# Fitting a helical minibinder to an EVE domain

How do you grip a surface that water already suits? This site on an EVE domain-containing protein from Kribbella is mostly loops, with charged and polar side chains among a few aromatic rings. A binder must make up for the hydrogen bonds these groups lose when it displaces their water. Every structure and outcome here is a computed prediction, untested by experiment.

Target sequence: MTRRVTADNLGGWILKCNPSLTELPELVAHGVETWCVQDNYRSAIFAAGQPVFLWVSGSSGATPEPGIHAVGEIRGPAYWATKYVVPLSLRFLGDPLPRTEIAAQPALSTLEVLRQPHMSNPSFATIPEAGALRRLLAESLR

Starting binder sequence: QNYLTKKEIAELLLLIIRLFEAGKLTIELLLEAEDYYNNKQTYAAETGHPEALSEAQQRLVNAFFRGMRAKVRAREAQ

Predicted complex (target, then binder):
């Protein structure tokens, strides 16, 4: 079941990248300034400074490895270009944080992107879930 | 069922209108309905289902929810 995001529970946004639709090495080489999102109540919450995690989807054992590949922040409200997008800045990790490592954490058992693999952008992590993600990232010097 | 048919989407929007007119539509219920719709529509779009809405149809439904959120919030602020 999807959870309602509010200003009170938002720890960070999760934006899904499907590598069969997006050339991830191209994004790493050229940088990323926007990301496609749905025009819904969630995207209406976007504001500069909100944390973002880039979630790469895929099958177990796939290349690129499923998991978090970048971290960053929202830079402003979503807007219409050719598609509906949110401006952001992302720093790509040297090594991704694998989905398998994330899924092994009890504190992340309810993470929406794990429970609802077809969920629309944006997904989110609650404040405690974002804290757990940041702890994993820090432990791995990512 | 992992998706909604176009008819079921229309029925959902009509139900939302009826709940609003009856004074039974809260912002919480509306946002739950919007998340429900978005989850089902994303599944249909990602799997290439014949019932997936076109881009234009998605924009119309998104505009409906945007307008309804404004109406419900305005009423609740009274």
């Amino acid at each position: 079941m999807t959870r309602r995001v509010t200003a009170d529970n938002l720890g960070g946004w999760i934006l899904k990248c499907n590598p069969s639709l997006t050339e991830l090495p191209e994004l790493v080489a050229h940088g990323v300034e926007t990301w496609c999102v749905q025009d819904n109540y969630r995207s209406a919450i976007f504001a500069a400074g909100q944390p973002v995690f880039l979630w790469v989807s895929g099958s177990s054992g796939a290349t690129p490895e499923p998991g978090i590949h970048a971290v960053g922040e929202i830079r402003g409200p979503a807007y219409w270009a050719t598609k509906y997008v949110v401006p952001l800045s992302l720093r790509f990790l040297g090594d991704p944080l694998p989905r398998t490592e994330i899924a092994a954490q009890p504190a992340l058992s309810t993470l929406e992107v794990l429970r609802q693999p077809h969920m629309s952008n944006p997904s989110f992590a609650t404040i405690p879930e974002a804290g757990a993600l940041r702890r994993l990232l820090a432990e791995s010097l990512r | 069922q992992n998706y909604l048919t176009k008819k079921e989407i229309a029925e959902l929007l009509l139900l939302i209108i009826r709940l609003f007119e009856a004074g039974k539509l809260t912002i919480e219920l509306l946002l739950e309905a919007e998340d429900y719709y978005n989850n089902k529509q994303t599944y249909a779009a990602e799997t290439g289902h014949p019932e997936a809405l076109s881009e234009a149809q998605q924009r119309l439904v998104n505009a409906f929810f945007r307008g309804m959120r404004a109406k419900v919030r305005a009423r609740e602020a009274q």

The 78-residue binder meets the site with its second and third helices. Target residues are always identified as such; all others belong to the binder. Each design is made from the best design so far, initially the starting sequence.

## Design 1: Asn62→Lys

Problem: Asn62, on helix 3, rests against target Asp39. Does Asn62→Lys leave predicted affinity intact?

Solution: No, predicted affinity drops sharply, and no reliable pose emerges. Lysine beside aspartate sounds attractive, but this position may prefer a compact, neutral, polar side chain.

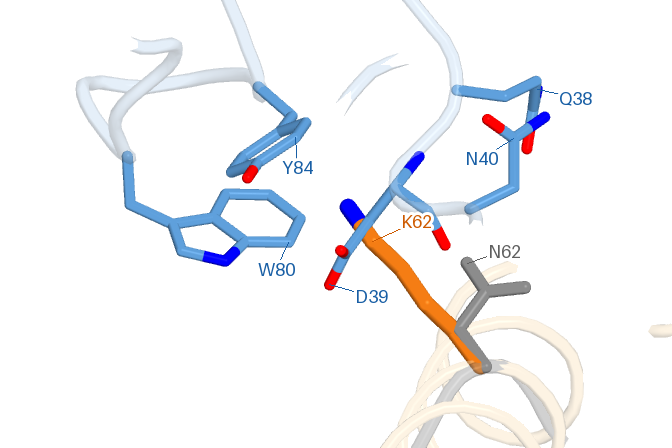
Asn62→Lys laid onto the earlier pose near target Gln38, Asp39 and Trp80, with the old side chain gray, the new one orange and target residues blue. The close-ups each come from a single predicted structure, whose polar contacts are dashed; the text follows the consensus of the predictions, so the two can differ.

## Design 2: Glu34→Arg/Thr42→Ser

Problem: On helix 2, Glu34 touches target Asn40 and Tyr41 and hydrogen-bonds to the latter's backbone. Thr42 lies against target His118, Met119 and Ser120. Does Glu34→Arg/Thr42→Ser weaken predicted binding?

Solution: Yes, greatly, and the binder's placement becomes uncertain. Arginine cannot accept a hydrogen bond as glutamate does, and serine lacks threonine's methyl group; either could matter.

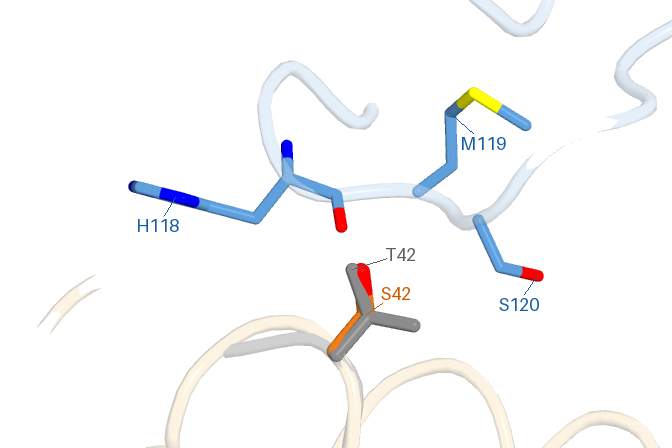
Thr42→Ser laid onto the earlier pose beside target His118, Met119 and Ser120.

## Design 3: Glu34→Ile

Problem: Glu34→Ile changes only the residue bonded to the backbone of target Tyr41. Is modelled binding better or worse than in the best design so far?

Solution: Far worse, with no dependable pose. Isoleucine's side chain cannot hydrogen-bond, which suggests that packing alone does not replace the carboxylate.

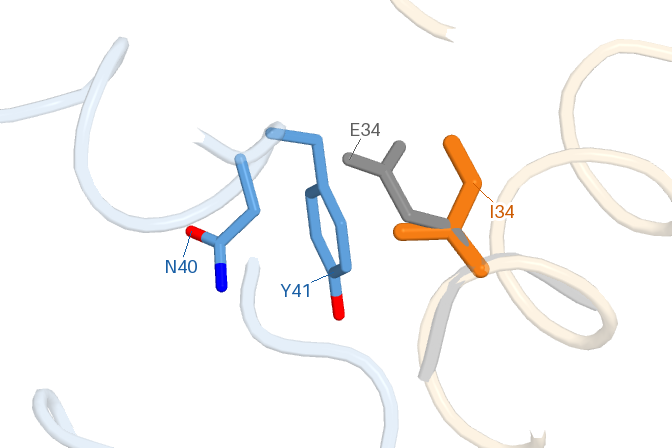
Glu34→Ile overlaid on the earlier pose by target Asn40 and Tyr41.

## Design 4: Tyr43→Thr/Glu46→Lys/Arg66→Lys

Problem: On helix 2, Tyr43 touches target His118, while Glu46 hydrogen-bonds to that histidine and forms a salt bridge with target Lys16. On helix 3, Arg66 pairs with target Asp39. Are these three swaps a gain, a loss or neutral for predicted binding?

Solution: A large loss, leaving the pose unresolved. Lys46 plausibly repels target Lys16, though the other swaps may share the blame.

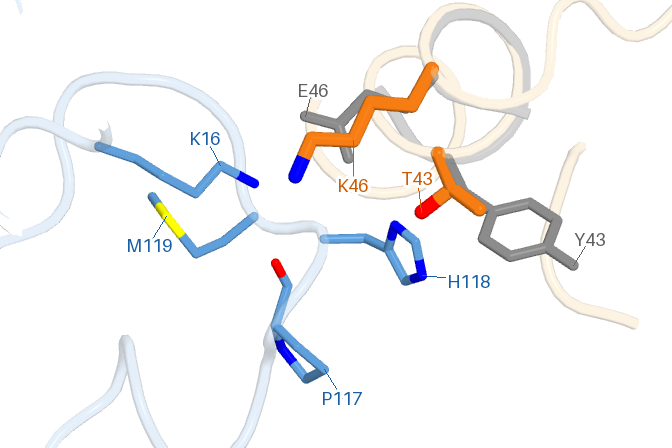
Glu46→Lys/Tyr43→Thr laid onto the earlier pose near target Lys16 and His118.

## Design 5: Arg69→Phe

Problem: Arg69, on helix 3, leans on target Tyr41. Suppose Arg69→Phe is claimed to improve predicted binding. Agree or disagree?

Solution: Disagree; it is predicted to bind far worse, without a convincing pose. Two rings can stack, but this spot may need arginine's flexible reach or its charge.

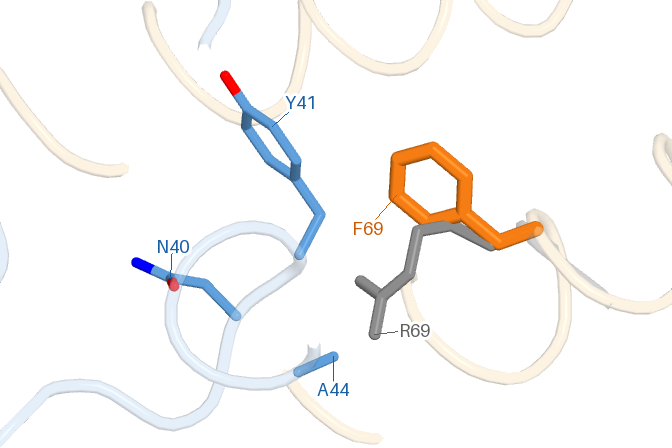
Arg69→Phe overlaid on the earlier pose near target Asn40, Tyr41 and Ala44.

## Design 6: Asn62→Lys/Arg69→Trp

Problem: Asn62 meets target Asp39, and Arg69 meets target Tyr41. Does computed affinity survive Asn62→Lys/Arg69→Trp?

Solution: No, computed affinity falls steeply, and the contacts cannot be trusted. Lys62 is already damaging alone, so we learn little about tryptophan.

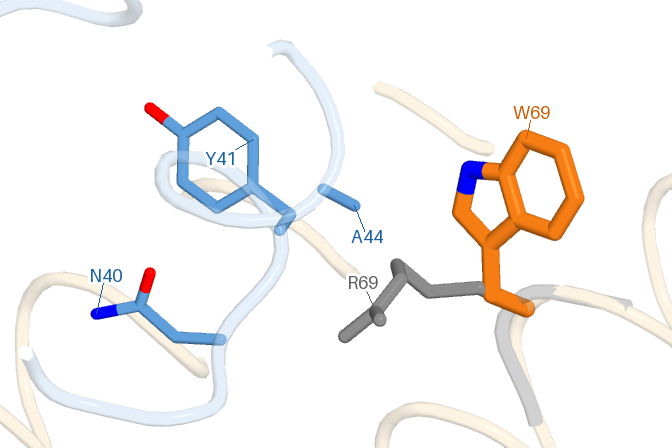
Arg69→Trp laid onto the earlier pose near target Asn40, Tyr41 and Ala44.

## Design 7: Glu8→Gln/Lys40→Ser

Problem: Neither Glu8 on helix 1 nor Lys40 on helix 2 keeps steady contact with the target. Does Glu8→Gln/Lys40→Ser weaken predicted binding?

Solution: No, it strengthens predicted binding, and both swaps carry forward. Neither new residue holds a contact, but on helix 2, Glu28 gains a salt bridge to target Arg4, and Asn38 now touches target Gln38 and hydrogen-bonds to target Asn40. The effect seems indirect, and the contacts do not reveal which swap causes it.

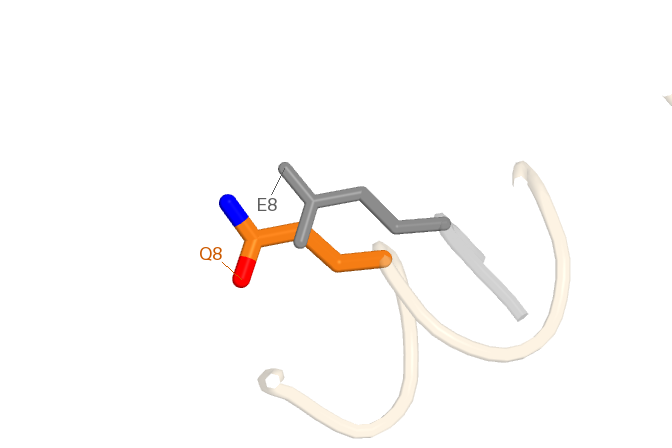
Glu8→Gln, with no target residue close enough to draw.

## Design 8: Glu34→Thr/Asn38→His

Problem: Glu34 bonds to the backbone of target Tyr41, and Asn38 hydrogen-bonds to target Gln38 and Asn40. Does Glu34→Thr/Asn38→His leave modelled binding better or worse?

Solution: Much worse, with no settled pose. Disturbed hydrogen bonding to this loop is a likely cause, through either swap or both.

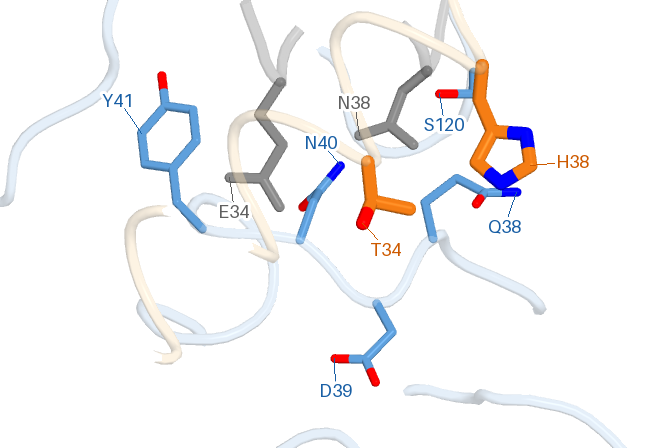
Glu34→Thr/Asn38→His beside target Gln38, Asn40 and Tyr41.

## Design 9: Asn38→Gln

Problem: Asn38→Gln keeps the amide that bonds to target Gln38 and Asn40 and adds one methylene. Is that a predicted gain, a loss or neutral?

Solution: A large predicted loss. The glutamine touches both target residues but hydrogen-bonds to neither, although Glu28 gains packing against target Arg4. The extra length probably puts the amide out of register, since hydrogen bonds depend on distance and angle.

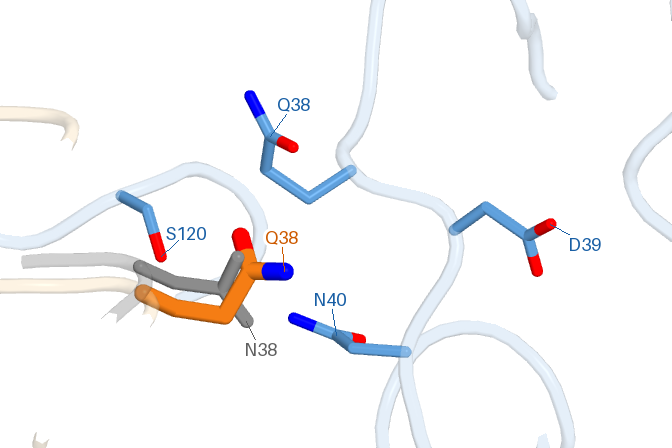
Asn38→Gln among target Gln38, Asn40 and Ser120.

## Design 10: Asn62→Asp/Arg66→Leu

Problem: Asn62 now only grazes target Gln38 and Asp39, while Arg66 pairs with that aspartate. The claim is that Asn62→Asp/Arg66→Leu improves computed binding. Do you agree?

Solution: Disagree; computed binding is far worse and the pose doubtful. Removing a salt bridge while adding negative charge near target Asp39 may turn attraction into repulsion.

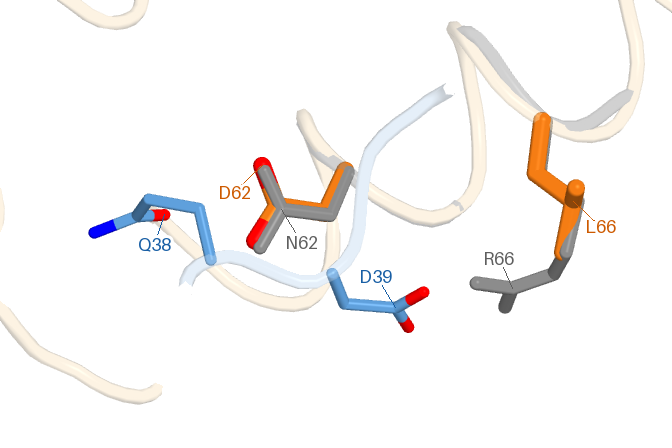
Asn62→Asp/Arg66→Leu overlaid on the earlier pose by target Gln38 and Asp39.

## Design 11: Arg59→Lys/Asn62→Leu

Problem: Arg59, on helix 3, lies against target Trp80, and Asn62 brushes target Gln38 and Asp39. Does Arg59→Lys/Asn62→Leu preserve predicted affinity?

Solution: No, predicted affinity drops heavily, and no clear pose remains. Lysine keeps the charge but lacks the flat guanidinium that suits a ring, while leucine is greasy among polar neighbours. Either may be responsible.

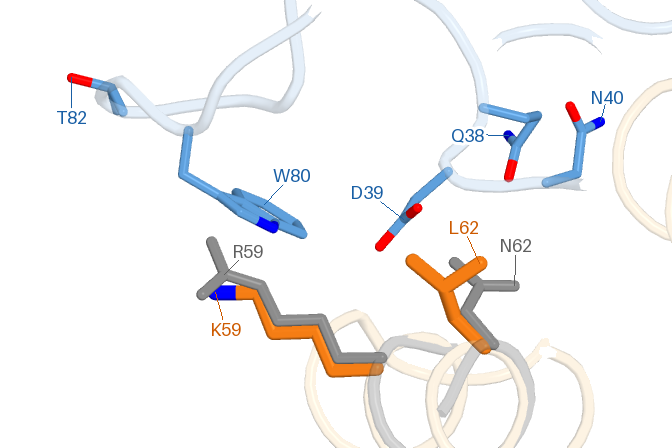
Arg59→Lys/Asn62→Leu laid onto the earlier pose near target Gln38, Asp39 and Trp80.

## Design 12: Glu34→Leu/Glu55→Asp

Problem: Glu34 holds the backbone of target Tyr41, and Glu55, on helix 3, forms a salt bridge with target Lys83. Does Glu34→Leu/Glu55→Asp weaken modelled binding?

Solution: Yes, severely, and the binder cannot be placed reliably. Leucine probably shares isoleucine's trouble at position 34, and the shorter Asp55 may also fall short of its partner.

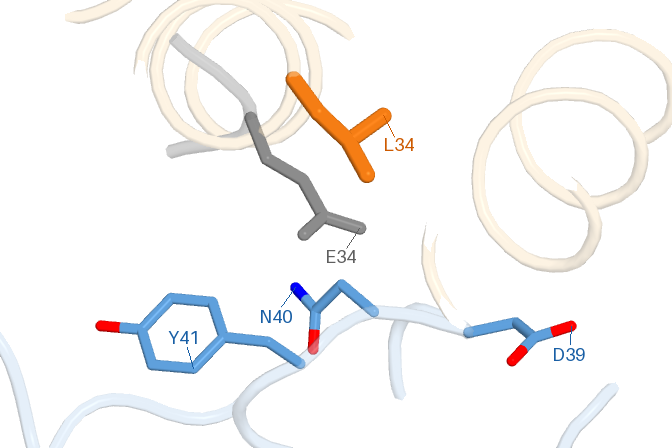
Glu34→Leu overlaid on the earlier pose beside target Asp39, Asn40 and Tyr41.

## Design 13: Leu31→Asp

Problem: Leu31, on helix 2, nestles against target Arg4 and Tyr41. With Leu31→Asp, is predicted binding better or worse than in the best design so far?

Solution: Better, and the swap is kept. Asp31 retains both contacts and adds a salt bridge to target Arg4, while Glu28 trades its own bridge to that arginine for simple packing. Position 31 may be the better place from which to meet this charge.

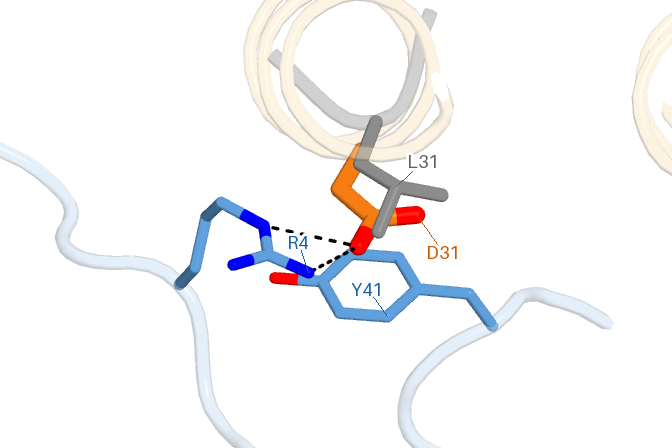
Leu31→Asp beside target Arg4 and Tyr41.

## Design 14: Ala45→Glu/Gln58→Asn/Leu60→Lys

Problem: Gln58, on helix 3, just reaches target Gln38; Ala45 on helix 2 and Leu60 on helix 3 have no lasting target contact. Would you label these swaps a gain, a loss or neutral for computed binding?

Solution: A computed gain, and all three carry forward. Asn58 and the unchanged Asn62 both now hydrogen-bond to target Gln38, while Glu45 and Lys60 find no steady partner. The shorter amide may fit better, but no design separates the three swaps.

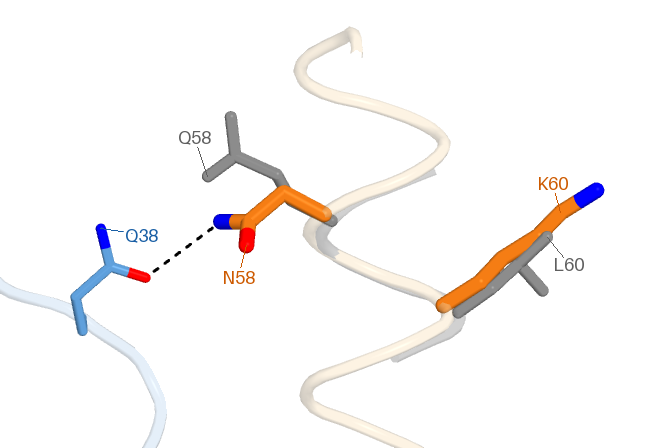
Gln58→Asn/Leu60→Lys with target Gln38.

## Design 15: Glu34→Arg/Arg59→Phe

Problem: Glu34 touches target Asn40 and bonds to the backbone of target Tyr41; Arg59 rests on target Trp80. Glu34→Arg/Arg59→Phe is claimed to make a better predicted binder. Agree or disagree?

Solution: Disagree; predicted binding is much worse, with no trustworthy pose. Every replacement of Glu34 has accompanied a large loss, consistent with a need for its carboxylate. Phenylalanine's share is unknown.

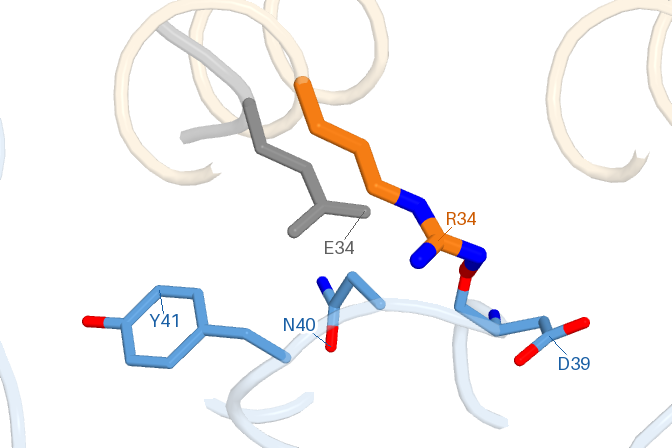
Glu34→Arg near target Asp39, Asn40 and Tyr41.

## Design 16: Tyr43→Glu/Glu46→His

Problem: Tyr43 touches target His118, and Glu46 bonds to target Lys16 and His118. Does Tyr43→Glu/Glu46→His leave expected affinity intact?

Solution: No, expected affinity falls sharply. Glu43 still touches target His118, but His46 rests on target Leu21 and makes neither of the old bonds. Asn38 exchanges its contacts with target Gln38 and Asn40 for a backbone-to-backbone hydrogen bond with target Ser120. Asn39 meets target Gln116, and Glu32 leaves target Arg4. Losing Glu46's bonds may let helix 2 shift, though Glu43 could contribute.

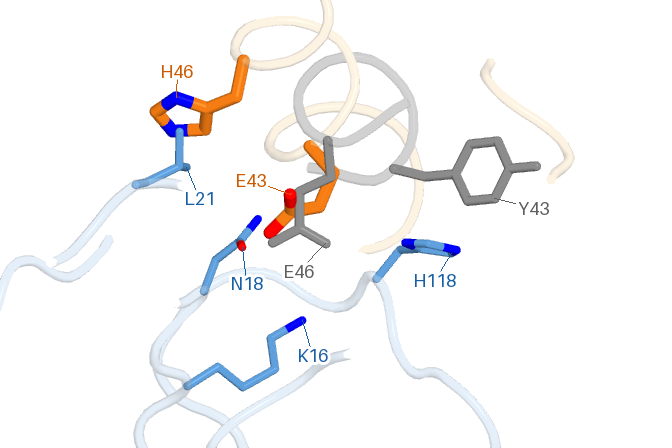
Tyr43→Glu/Glu46→His near target Lys16, Leu21 and His118, with the old binder laid onto the new pose.

## Design 17: Asp35→Leu/Thr42→Tyr

Problem: Asp35, on helix 2, hydrogen-bonds to target Tyr41 and forms a salt bridge with target Arg42. Thr42 touches target Met119 and Ser120. Does Asp35→Leu/Thr42→Tyr weaken predicted binding?

Solution: Yes, by a wide margin. Leu35 touches target Thr2, Tyr41 and Arg42 without the polar bonds, and Tyr42 presses against target Lys16 and Ser120. Glu46 abandons target Lys16 and His118 for a hydrogen bond to target Asn18, and Glu32 loses target Arg4. The new packing apparently cannot repay two lost salt bridges.

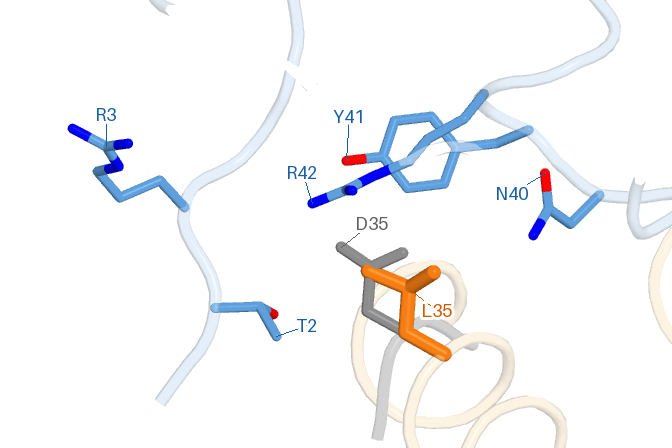
Asp35→Leu among target Thr2, Tyr41 and Arg42.

## Design 18: Asn38→Leu/Thr42→Arg/Asn62→Tyr

Problem: Asn38 hydrogen-bonds to target Asn40 and Asn62 to target Gln38, while Thr42 sits against target Met119 and Ser120. Do these three swaps leave modelled binding better or worse?

Solution: Far worse, and the pose is uncertain. Lost amides or added bulk could explain it, but the causes cannot be separated.

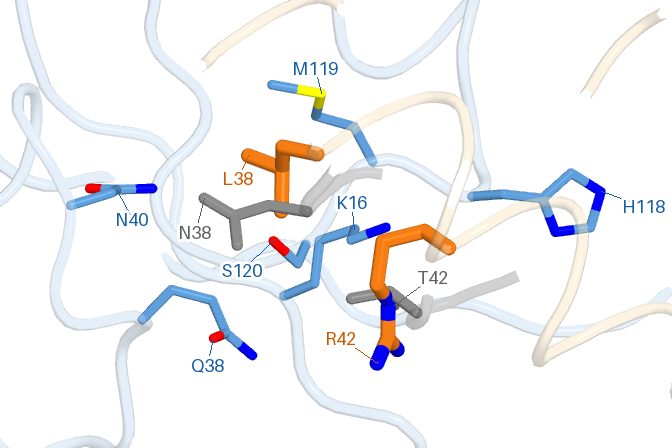
Asn38→Leu/Thr42→Arg near target Gln38, Asn40, Met119 and Ser120.

## What this target wants from a binder

The best overall is design 14, carrying Glu8→Gln/Leu31→Asp/Lys40→Ser/Ala45→Glu/Gln58→Asn/Leu60→Lys. It is predicted to bind far better than the start, and its interface is modelled with confidence.

Final binder sequence: QNYLTKKQIAELLLLIIRLFEAGKLTIELLDEAEDYYNNSQTYAEETGHPEALSEAQNRKVNAFFRGMRAKVRAREAQ

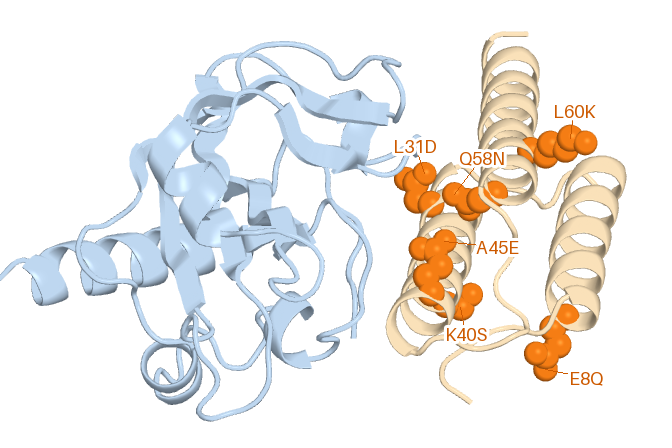
The whole final complex, with the target pale blue, the binder pale orange and side chains that differ from the start as orange spheres.

Along helix 2, the predictions favor acids facing the target's positive charges: Asp31 for target Arg4, Asp35 for target Arg42, and Glu46 for target Lys16. They also favor Glu34 at the backbone of target Tyr41 and the short amide of Asn38 at target Asn40. Polar Asn39, small Thr42 and aromatic Tyr43 cover the target loop from His118 to Ser120.

Along helix 3, they favor the short amides Asn58 and Asn62 at target Gln38, Arg59 against target Trp80, and Arg69 against target Tyr41. Salt bridges join Glu55 to target Lys83 and Arg66 to target Asp39.

The evidence is cleanest at binder positions 31, 34, 38, 62 and 69, each swapped alone; the rest comes from combined swaps and modelled contacts. The predictions argue against a hydrophobic residue at 34, a longer amide at 38, lysine at 62 and phenylalanine at 69, and less directly against placing like charges together. They favor polar side chains matched in both charge and length, with room for gains at positions that make no steady contact with the target.